# An antibody Fv against the helical face of an Rrf2-like protein

The site on this Rrf2-like transcription regulator poses a mixed chemical problem. Its helices present aliphatic and aromatic side chains, bordered by lysines, arginines and an aspartate, so a binder has to cover a greasy surface while accommodating the charges around it. All structures and binding effects described here come from a prediction model, and none from laboratory measurement.

Target sequence: MVRTLKDAIILSEIKETPKTSEQIAESMRISKPHVTKSLSAMKKSGLVRGRGTYIITSKGRTHFDNTLRKIDGRP

Starting design: VH: QVHLVQSGAEVKKPGASVKVSCKASGYSFTLYGMHWVRQAPGQRLEWMGWIFEALGLIRYSQKFQDRVTITRDTSASTAYMELSSLRSEDTAVYYCALNDVDNGSFSLDIWGQGTMVTVSS VL: DIVMTQSPDSLAVSLGERATINCKSSQNLFNDLFGRNSLAWYQQKPGQPPKLLFYWASNRASGVPDRFSGSGSGTDFTLTISSLQAEDVAVYYCHQTLWLPFTFGGGTKVEIK

Computed backbone of the complex, before any changes:
């Protein structure tokens, strides 16, 4: 599940383009172990798939859109 | 360490526009959302809008929606707030401020020094 | 818009005594996405930008003295200065960050009695 703002940003990084944990960590300027831990948890929840290169799932895309809606207020 | 430096004070006539710049050192658009907040003399702080590029968000308070534009130039580490159709009640100090992604809140822990905009005829 | 109401508007407290500032929101500030109350406190001295004191209602920002504490949940929040110091004379604002636009309270001016 997405439980932090960083998790939402990680999903955003792969929303349109598959990426490695190295690519995500470099883009966000955070540790690779942090990214890998978040991706592993999201994979268990069905939000992402892949190994080495991570791809957002349709469930992950829906979850990301719901997260943004909550940030934007009560639509 | 992140520091925000804003452009200098402005004096404008009603109906004009003002564009305030906010230059960041050490700023990463991935790790921060940038907000614009104003404070009229003796009044409370008023949120105007924000840009959080990592999430694809640019949002404005409905009060300012028709008159405010927030942009950024990532290569210059600079954000801009432009307010058009100025009125005397737009006289205020305008702040840029950042929320920290690490604490997971949209609280504003880094502030620019403020830019006084005076609108008078 | 979420209305933030602070009380009192001003407060005079003797040095070393307790100052208590209240903030009420027109809506519950609990953010179910993050599991926290989306409420911040700021201190503002004349001619200066605000300084963050607390986020998530009770989480202390870096460099904030231990005499400051933030508490409360839902719609009712409190900022407490356990032993007022001369440098604590300022205006204090609460701020909700649950729903856009992120709104501020009207402020509480703290003075030495």
């Amino acid at each position: 599940m997405v439980r932090t703002l960083k998790d939402a940003i990680i999903l955003s990084e792969i929303k349109e383009t598959p990426k490695t944990s190295e690519q995500i960590a470099e883009s966000m300027r955070i540790s690779k172990p942090h990214v890998t831990k978040s991706l592993s948890a999201m994979k268990k929840s069905g939000l992402v798939r892949g190994r080495g290169t991570y791809i957002i799932t349709s469930k992950g895309r829906t979850h990301f859109d719901n997260t943004l809606r909550k940030i934007d207020g009560r639509p | 360490q992140v520091h925000l430096v804003q452009s200098g004070a402005e004096v404008k006539k009603p109906g004009a526009s003002v564009k305030v710049s906010c230059k960041a050192s050490g700023y990463s658009f991935t790790l921060y959302g940038m907000h614009w907040v104003r404070q009229a003399p003796g009044q409370r702080l008023e949120w105007m809008g924000w840009i959080f590029e990592a999430l694809g968000l640019i949002r404005y308070s409905q009060k300012f929606q028709d008159r405010v534009t927030i942009t950024r130039d990532t290569s210059a580490s600079t954000a801009y707030m432009e307010l058009s159709s100025l009125r005397s009640e737009d006289t205020a100090v305008y702040y840029c401020a950042l929320n920290d992604v690490d604490n997971g809140s949209f609280s504003l822990d880094i502030w620019g020094q403020g830019t006084m905009v005076t609108v008078s005829s | 818009d979420i209305v933030m109401t602070q009380s009192p508007d001003s407060l005079a407290v003797s040095l070393g005594e307790r100052a208590t500032i209240n903030c009420k929101s027109s809506q519950n500030l609990f953010n179910d996405l993050f599991g926290r109350n989306s409420l911040a406190w700021y201190q503002q001295k004349p001619g200066q930008p605000p300084k963050l004191l607390f986020y998530w209602a009770s989480n202390r920002a870096s460099g904030v003295p231990d005499r400051f504490s933030g508490s409360g949940s839902g719609t009712d929040f409190t900022l407490t200065i356990s032993s007022l110091q001369a440098e604590d004379v300022a205006v204090y604002y609460c701020h909700q960050t649950l729903w856009l636009p992120f709104t501020f309270g009207g402020g509480t001016k703290v003075e030495i009695k």

Antibody residues carry a VH or VL label and are numbered sequentially along each chain; unlabelled residues belong to the target. At the start, VH loops cover L5, I9, L68 and I71, while VL loops reach R3 to L5 and T67 to R74. Each variant is built on, and compared with, the working design, meaning the best so far.

## CDR-H2 and the hydrophobic patch

The first variant combines VH L55->I, VL F34->P and VL L100->R. VH L55 lies against A8, I9 and L68, VL F34 against R3, T4 and L5, and VL L100 against D72. Predicted binding is weaker, and the model finds no reliable placement for the antibody. Branching near the backbone, a proline and a new charge could each be disruptive, but their effects cannot be separated.

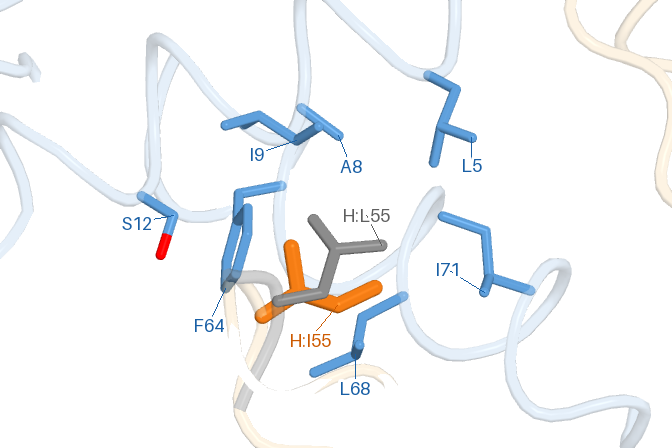
VH L55->I near A8, I9, F64 and L68, with the old side chain gray, the new one orange and target residues blue. In every panel, a dashed line is a polar contact in that particular model; the discussion ignores those that don't recur across predictions.

VH L57->M alters a CDR-H2 residue that rests on L68. This variant is more likely to bind, by the model, and becomes the working design. Methionine keeps L68 and adds I71, probably because its longer, flexible chain can span both. Elsewhere, VL L100 gains packing and a backbone hydrogen bond with I71, while VH L55 loses I9.

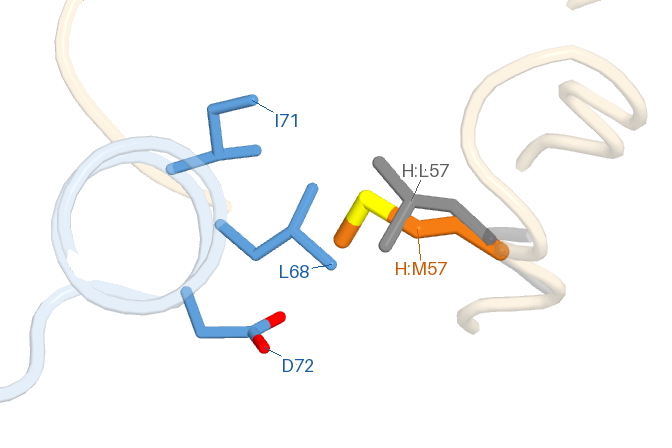
VH L57->M with L68, I71 and D72.

Next come VH S28->T, at a residue that grazes R29, and VH F52->W, at one that covers L5 and I9. The pair is far inferior by the score. The threonine makes no lasting contact, the tryptophan keeps only L5, and VH M57 leaves L68, although VH L55 regains I9. These modest shifts do not readily explain so large a drop.

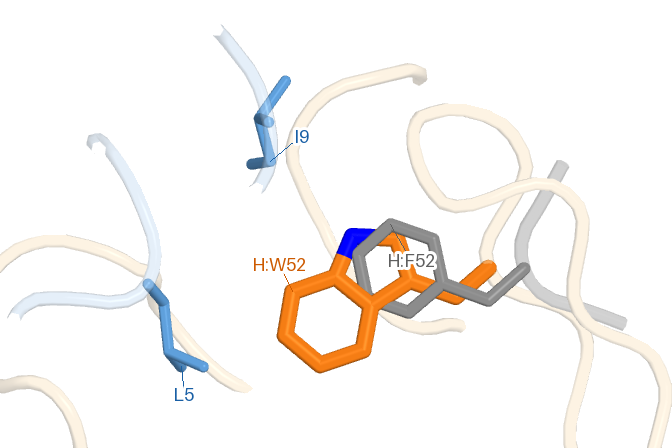
VH F52->W with L5 and I9.

## CDR-H3 at the target's N-terminus

In CDR-H3, VH G104->N replaces a glycine that only brushes L5, and VH F106->L replaces a ring lying on L5 and I71. The combination is computed to be favorable and is carried forward. Leucine retains both hydrophobic partners, while asparagine packs against T4 and hydrogen-bonds to the L5 backbone. Satisfying a backbone group near the start of a helix is a plausible benefit, though neither mutation is tested alone. The gain comes despite VH F52 losing L5, VH V101 losing I9 and VH M57 trading I71 for D72.

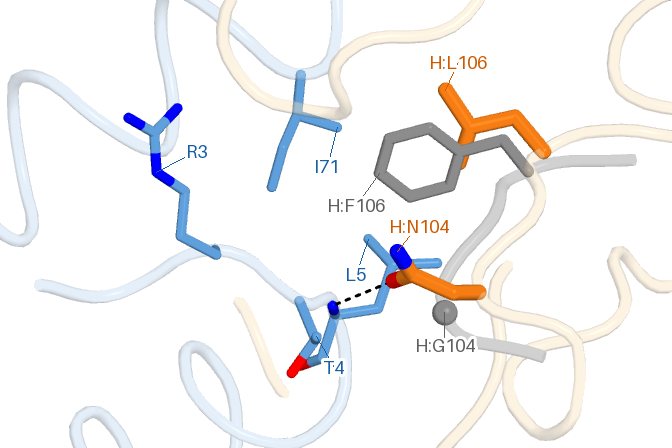
VH G104->N and VH F106->L with R3, T4, L5 and I71.

## The VL loops and the neighboring VH contacts

VL L100->Y changes a CDR-L3 residue that now packs against D72 and R74 and shares a backbone hydrogen bond with D72. The variant is predicted to bind more weakly. Tyrosine hydrogen-bonds to D72 and adds G73 to its packing, but the backbone-to-backbone bond moves to G73, and VL N31 loses its bond to the K70 backbone. The larger side chain may shift how this segment sits, at a cost the added contacts do not repay.

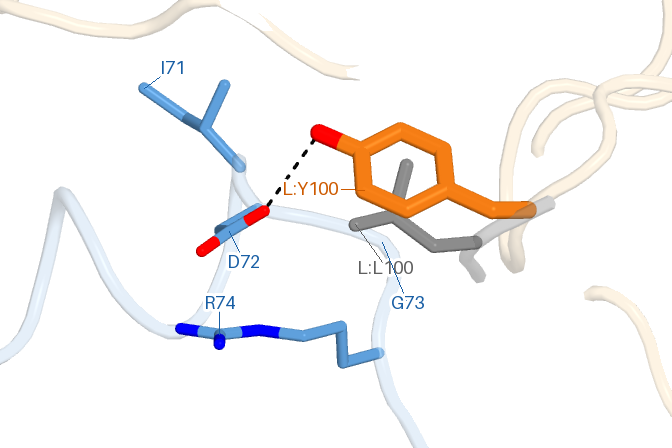
VL L100->Y with I71, D72, G73 and R74.

VL N31->H tests the CDR-L1 residue that bonds to the K70 backbone. Predicted binding is essentially unchanged, so the working design keeps asparagine. Histidine preserves the bond and adds packing on K70, which suggests that either polar side chain can do this job.

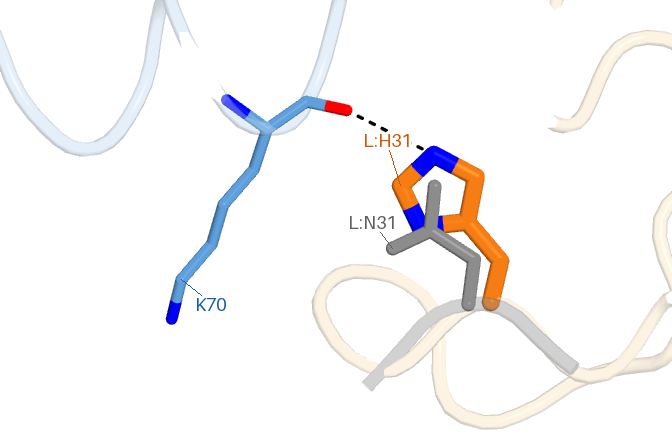
VL N31->H with K70.

Another variant joins VH L55->G, VL N31->E and VL F34->Y. VH L55 is by now nestled among A8, I9, F64 and L68, VL N31 holds the K70 backbone, and VL F34 touches L5. By the model it is far less likely to bind, and no dependable complex emerges. Glycine would leave the hydrophobic patch uncovered, and glutamate normally cannot donate a hydrogen bond to a backbone carbonyl; either might contribute.

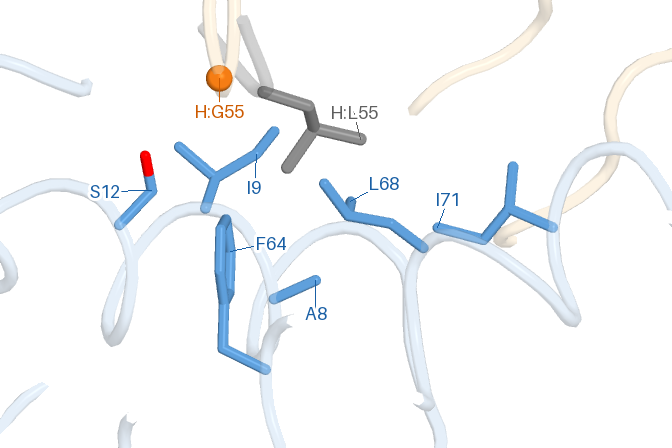
VH L55->G, with the variant laid onto the earlier design's pose, near A8, I9, F64 and L68.

VH D102->W replaces the salt-bridge partner of K6, while VL F34->M replaces the ring on L5. Together they are computed to be unfavorable. Tryptophan lies against I30 instead, and methionine touches T4 and L5. Losing the charge pair is a likely cost, even though VH N104 picks up contacts with K6.

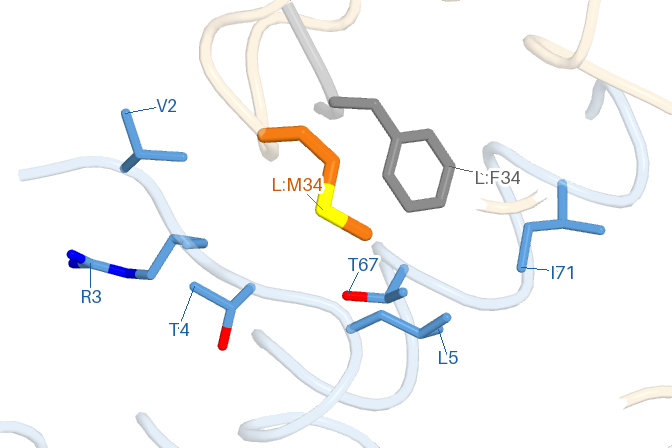
VL F34->M with R3, T4, L5 and T67.

VH L55->A shortens the leucine on A8, I9, F64 and L68. It comes with VH L106->M, at the contact with L5 and I71, and VL L98->V, at a residue that skims D72 and G73. Predicted binding is much weaker, with no trustworthy docking arrangement. Alanine is probably too small to cover the patch, but the other mutations may share responsibility.

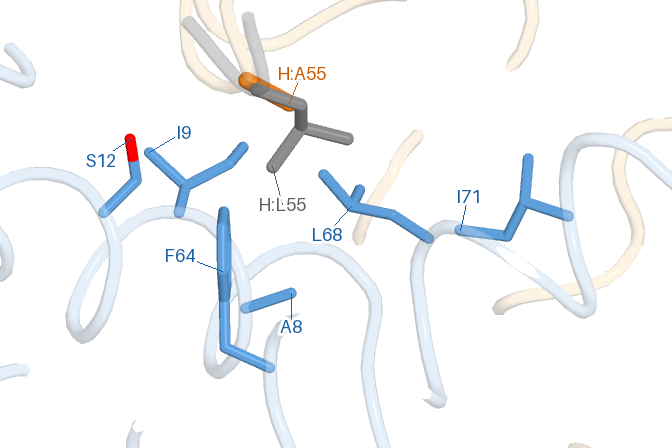
VH L55->A with A8, I9, F64, L68 and I71.

VL F34->Y is now paired with VL F102->M; the original rings rest on L5 and D72, respectively. The result is markedly inferior by the score. Tyrosine leaves L5 and only grazes V2, R3 and T67, and methionine has no persistent contact. VH L106 also loses L5 and VH M57 loses L68, so poorer coverage of the target's leucines may be the cause, although VH F52 regains L5.

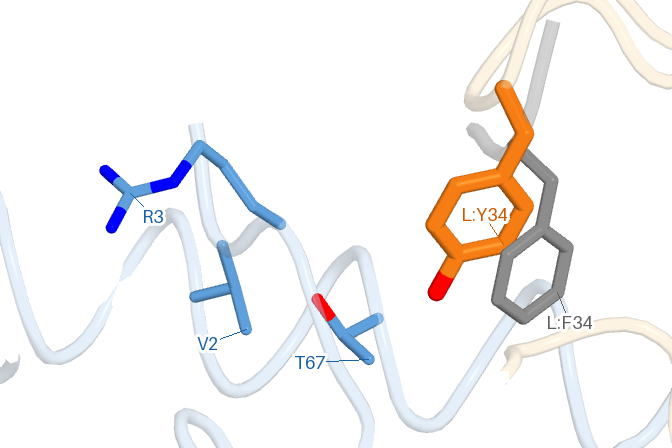
VL F34->Y, with the old binder laid onto the new pose, near V2, R3 and T67.

## The charged rim

VH S28->D and VH D102->I change the slight contact with R29 and the salt bridge to K6. This variant is less likely to bind, by the model. The new aspartate does not engage R29, and isoleucine scarcely reaches K6. A second loss on removing VH D102 suggests that the lysine favors an acidic partner, though both tests include another mutation.

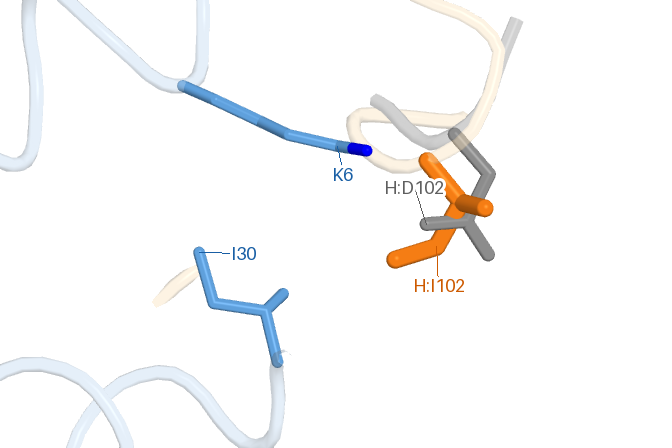
VH D102->I with K6 and I30.

VH I58->L affects a residue with no steady hold on the target, and VL W99->R one that packs against G73. The pair is predicted to bind more tightly and enters the working design. The leucine still makes no regular contact, and arginine simply takes over the packing on G73, with no new salt bridge. The contacts leave this gain unexplained.

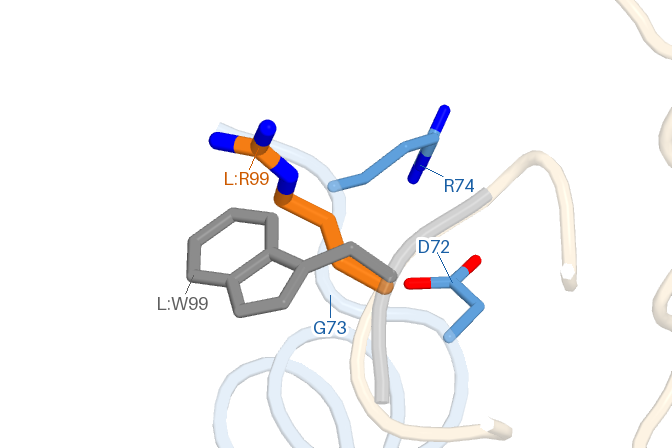
VL W99->R with D72, G73 and R74.

VH A54->I enlarges a residue that touches I9 and bonds to S12 through its backbone. Alongside it, VL L100->R replaces the leucine packed against D72 and bonded to its backbone. Predicted binding weakens. Isoleucine keeps the same contacts, while arginine forms a salt bridge with D72 but also approaches the positive R74. As with tyrosine here, the backbone-to-backbone bond moves to G73 and VL N31 loses the K70 backbone, so a similar shift may outweigh the new charge pair.

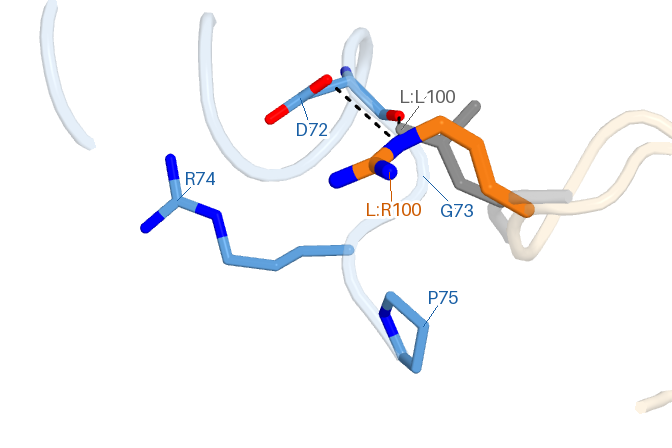
VL L100->R with D72, G73, R74 and P75.

## Around L5 and the end of the I71 helix

VH F52->W and VL N31->H return, this time with VL D32->S. Beforehand, VH F52 touches I9, VL N31 bonds to the K70 backbone, and VL D32 forms a salt bridge with K70. The variant is superior by the score, and all three mutations are kept. Tryptophan lies on L5, histidine keeps the backbone bond and packs on K70, and serine hardly meets that lysine. VH L55 gains F64 and VL L33 gains I71, while VH V101 loses L5. Better hydrophobic packing may explain the gain. Histidine alone was neutral and tryptophan appeared in a much poorer variant, so context seems to matter and no single mutation earns the credit.

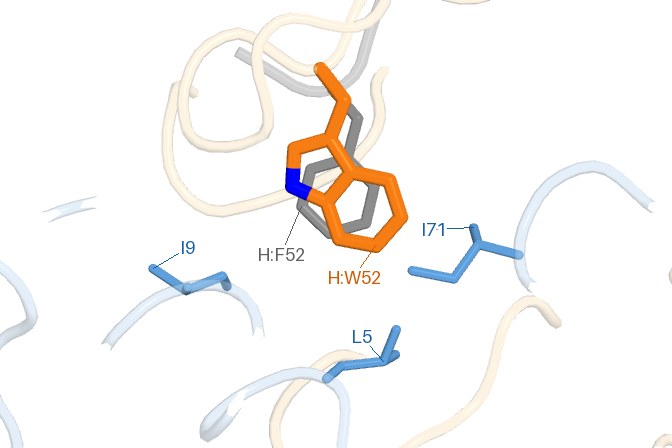
VH F52->W with L5, I9 and I71.

VH W52->R and VH V101->L change residues resting on L5 and K6, respectively. They are computed to be strongly unfavorable. Arginine makes only glancing contact with L5, although leucine reaches both L5 and K6. VH L106 loses I71, VL R99 loses G73, and the backbone bond of VL L100 moves from D72 to G73. A charge beside the hydrophobic patch may unsettle the whole fit.

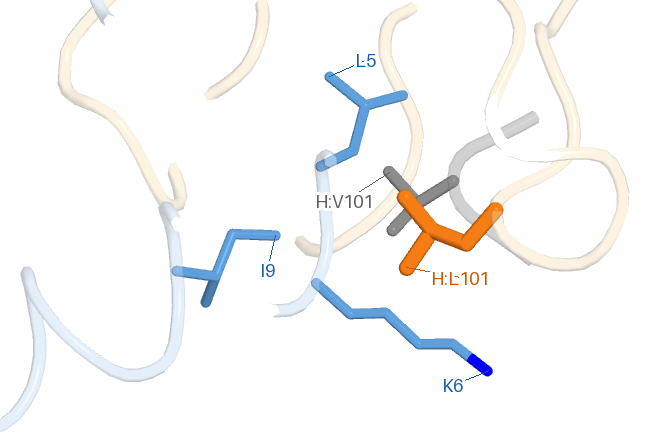
VH V101->L with L5, K6 and I9.

VH Y27->F and VH N99->Y alter residues that lightly touch R29 and L5, respectively. The variant is predicted to bind far more weakly. Neither new side chain holds a target contact, and again VH L106 loses I71, VL R99 loses G73 and VL L100 loses its D72 backbone bond. The effect may be indirect, through the shape of the VH loops.

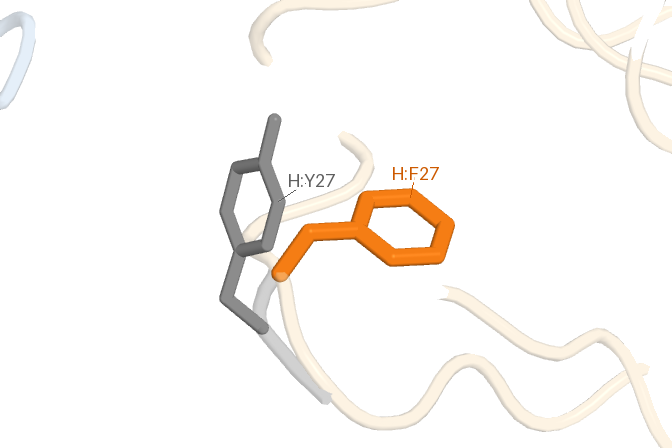
VH Y27->F, with the old binder laid onto the new pose and no target residue close enough to be drawn.

## What the target wants

The best design carries VH F52->W, L57->M, I58->L, G104->N and F106->L, with VL N31->H, D32->S and W99->R. It is far superior to the start by the score, and its interface is modelled with confidence.

Final design: VH: QVHLVQSGAEVKKPGASVKVSCKASGYSFTLYGMHWVRQAPGQRLEWMGWIWEALGMLRYSQKFQDRVTITRDTSASTAYMELSSLRSEDTAVYYCALNDVDNNSLSLDIWGQGTMVTVSS VL: DIVMTQSPDSLAVSLGERATINCKSSQNLFHSLFGRNSLAWYQQKPGQPPKLLFYWASNRASGVPDRFSGSGSGTDFTLTISSLQAEDVAVYYCHQTLRLPFTFGGGTKVEIK

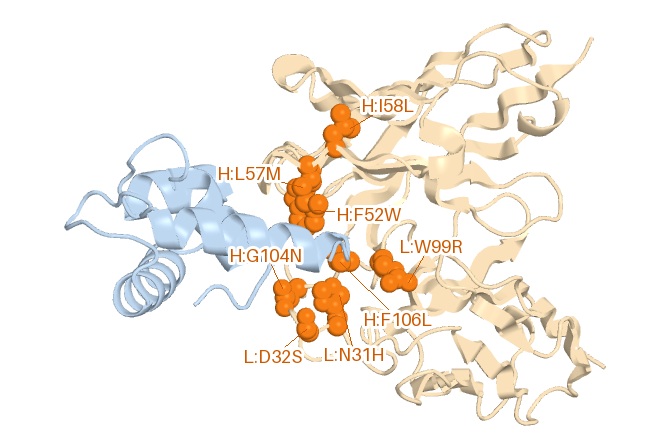
The whole final complex, with the target pale blue, the binder pale orange and side chains that differ from the start as orange spheres.

The predictions favor broad hydrophobic coverage: leucine at VH 55 on A8, I9, F64 and L68, methionine at VH 57 on L68 and I71, and leucine at VH 106 on L5 and I71. Aromatic residues at VH 52 and VL 34 cover L5, while VH W50 and VL L33 add packing on I71.

At the rim, they favor aspartate at VH 102 for K6 and retain the salt bridge from VH R59 to D72, whereas the K70 salt bridge appears dispensable. Backbone hydrogen bonds complete the interface: asparagine at VH 104 to L5, asparagine or histidine at VL 31 to K70, and the main chain of VL L100 to that of D72.

The predictions argue against larger residues at VL 100, where added contacts did not help. They also disfavor replacing VH L55, VH D102 or VL F34, or placing a charge at VH 52, although that evidence comes only from variants with several mutations.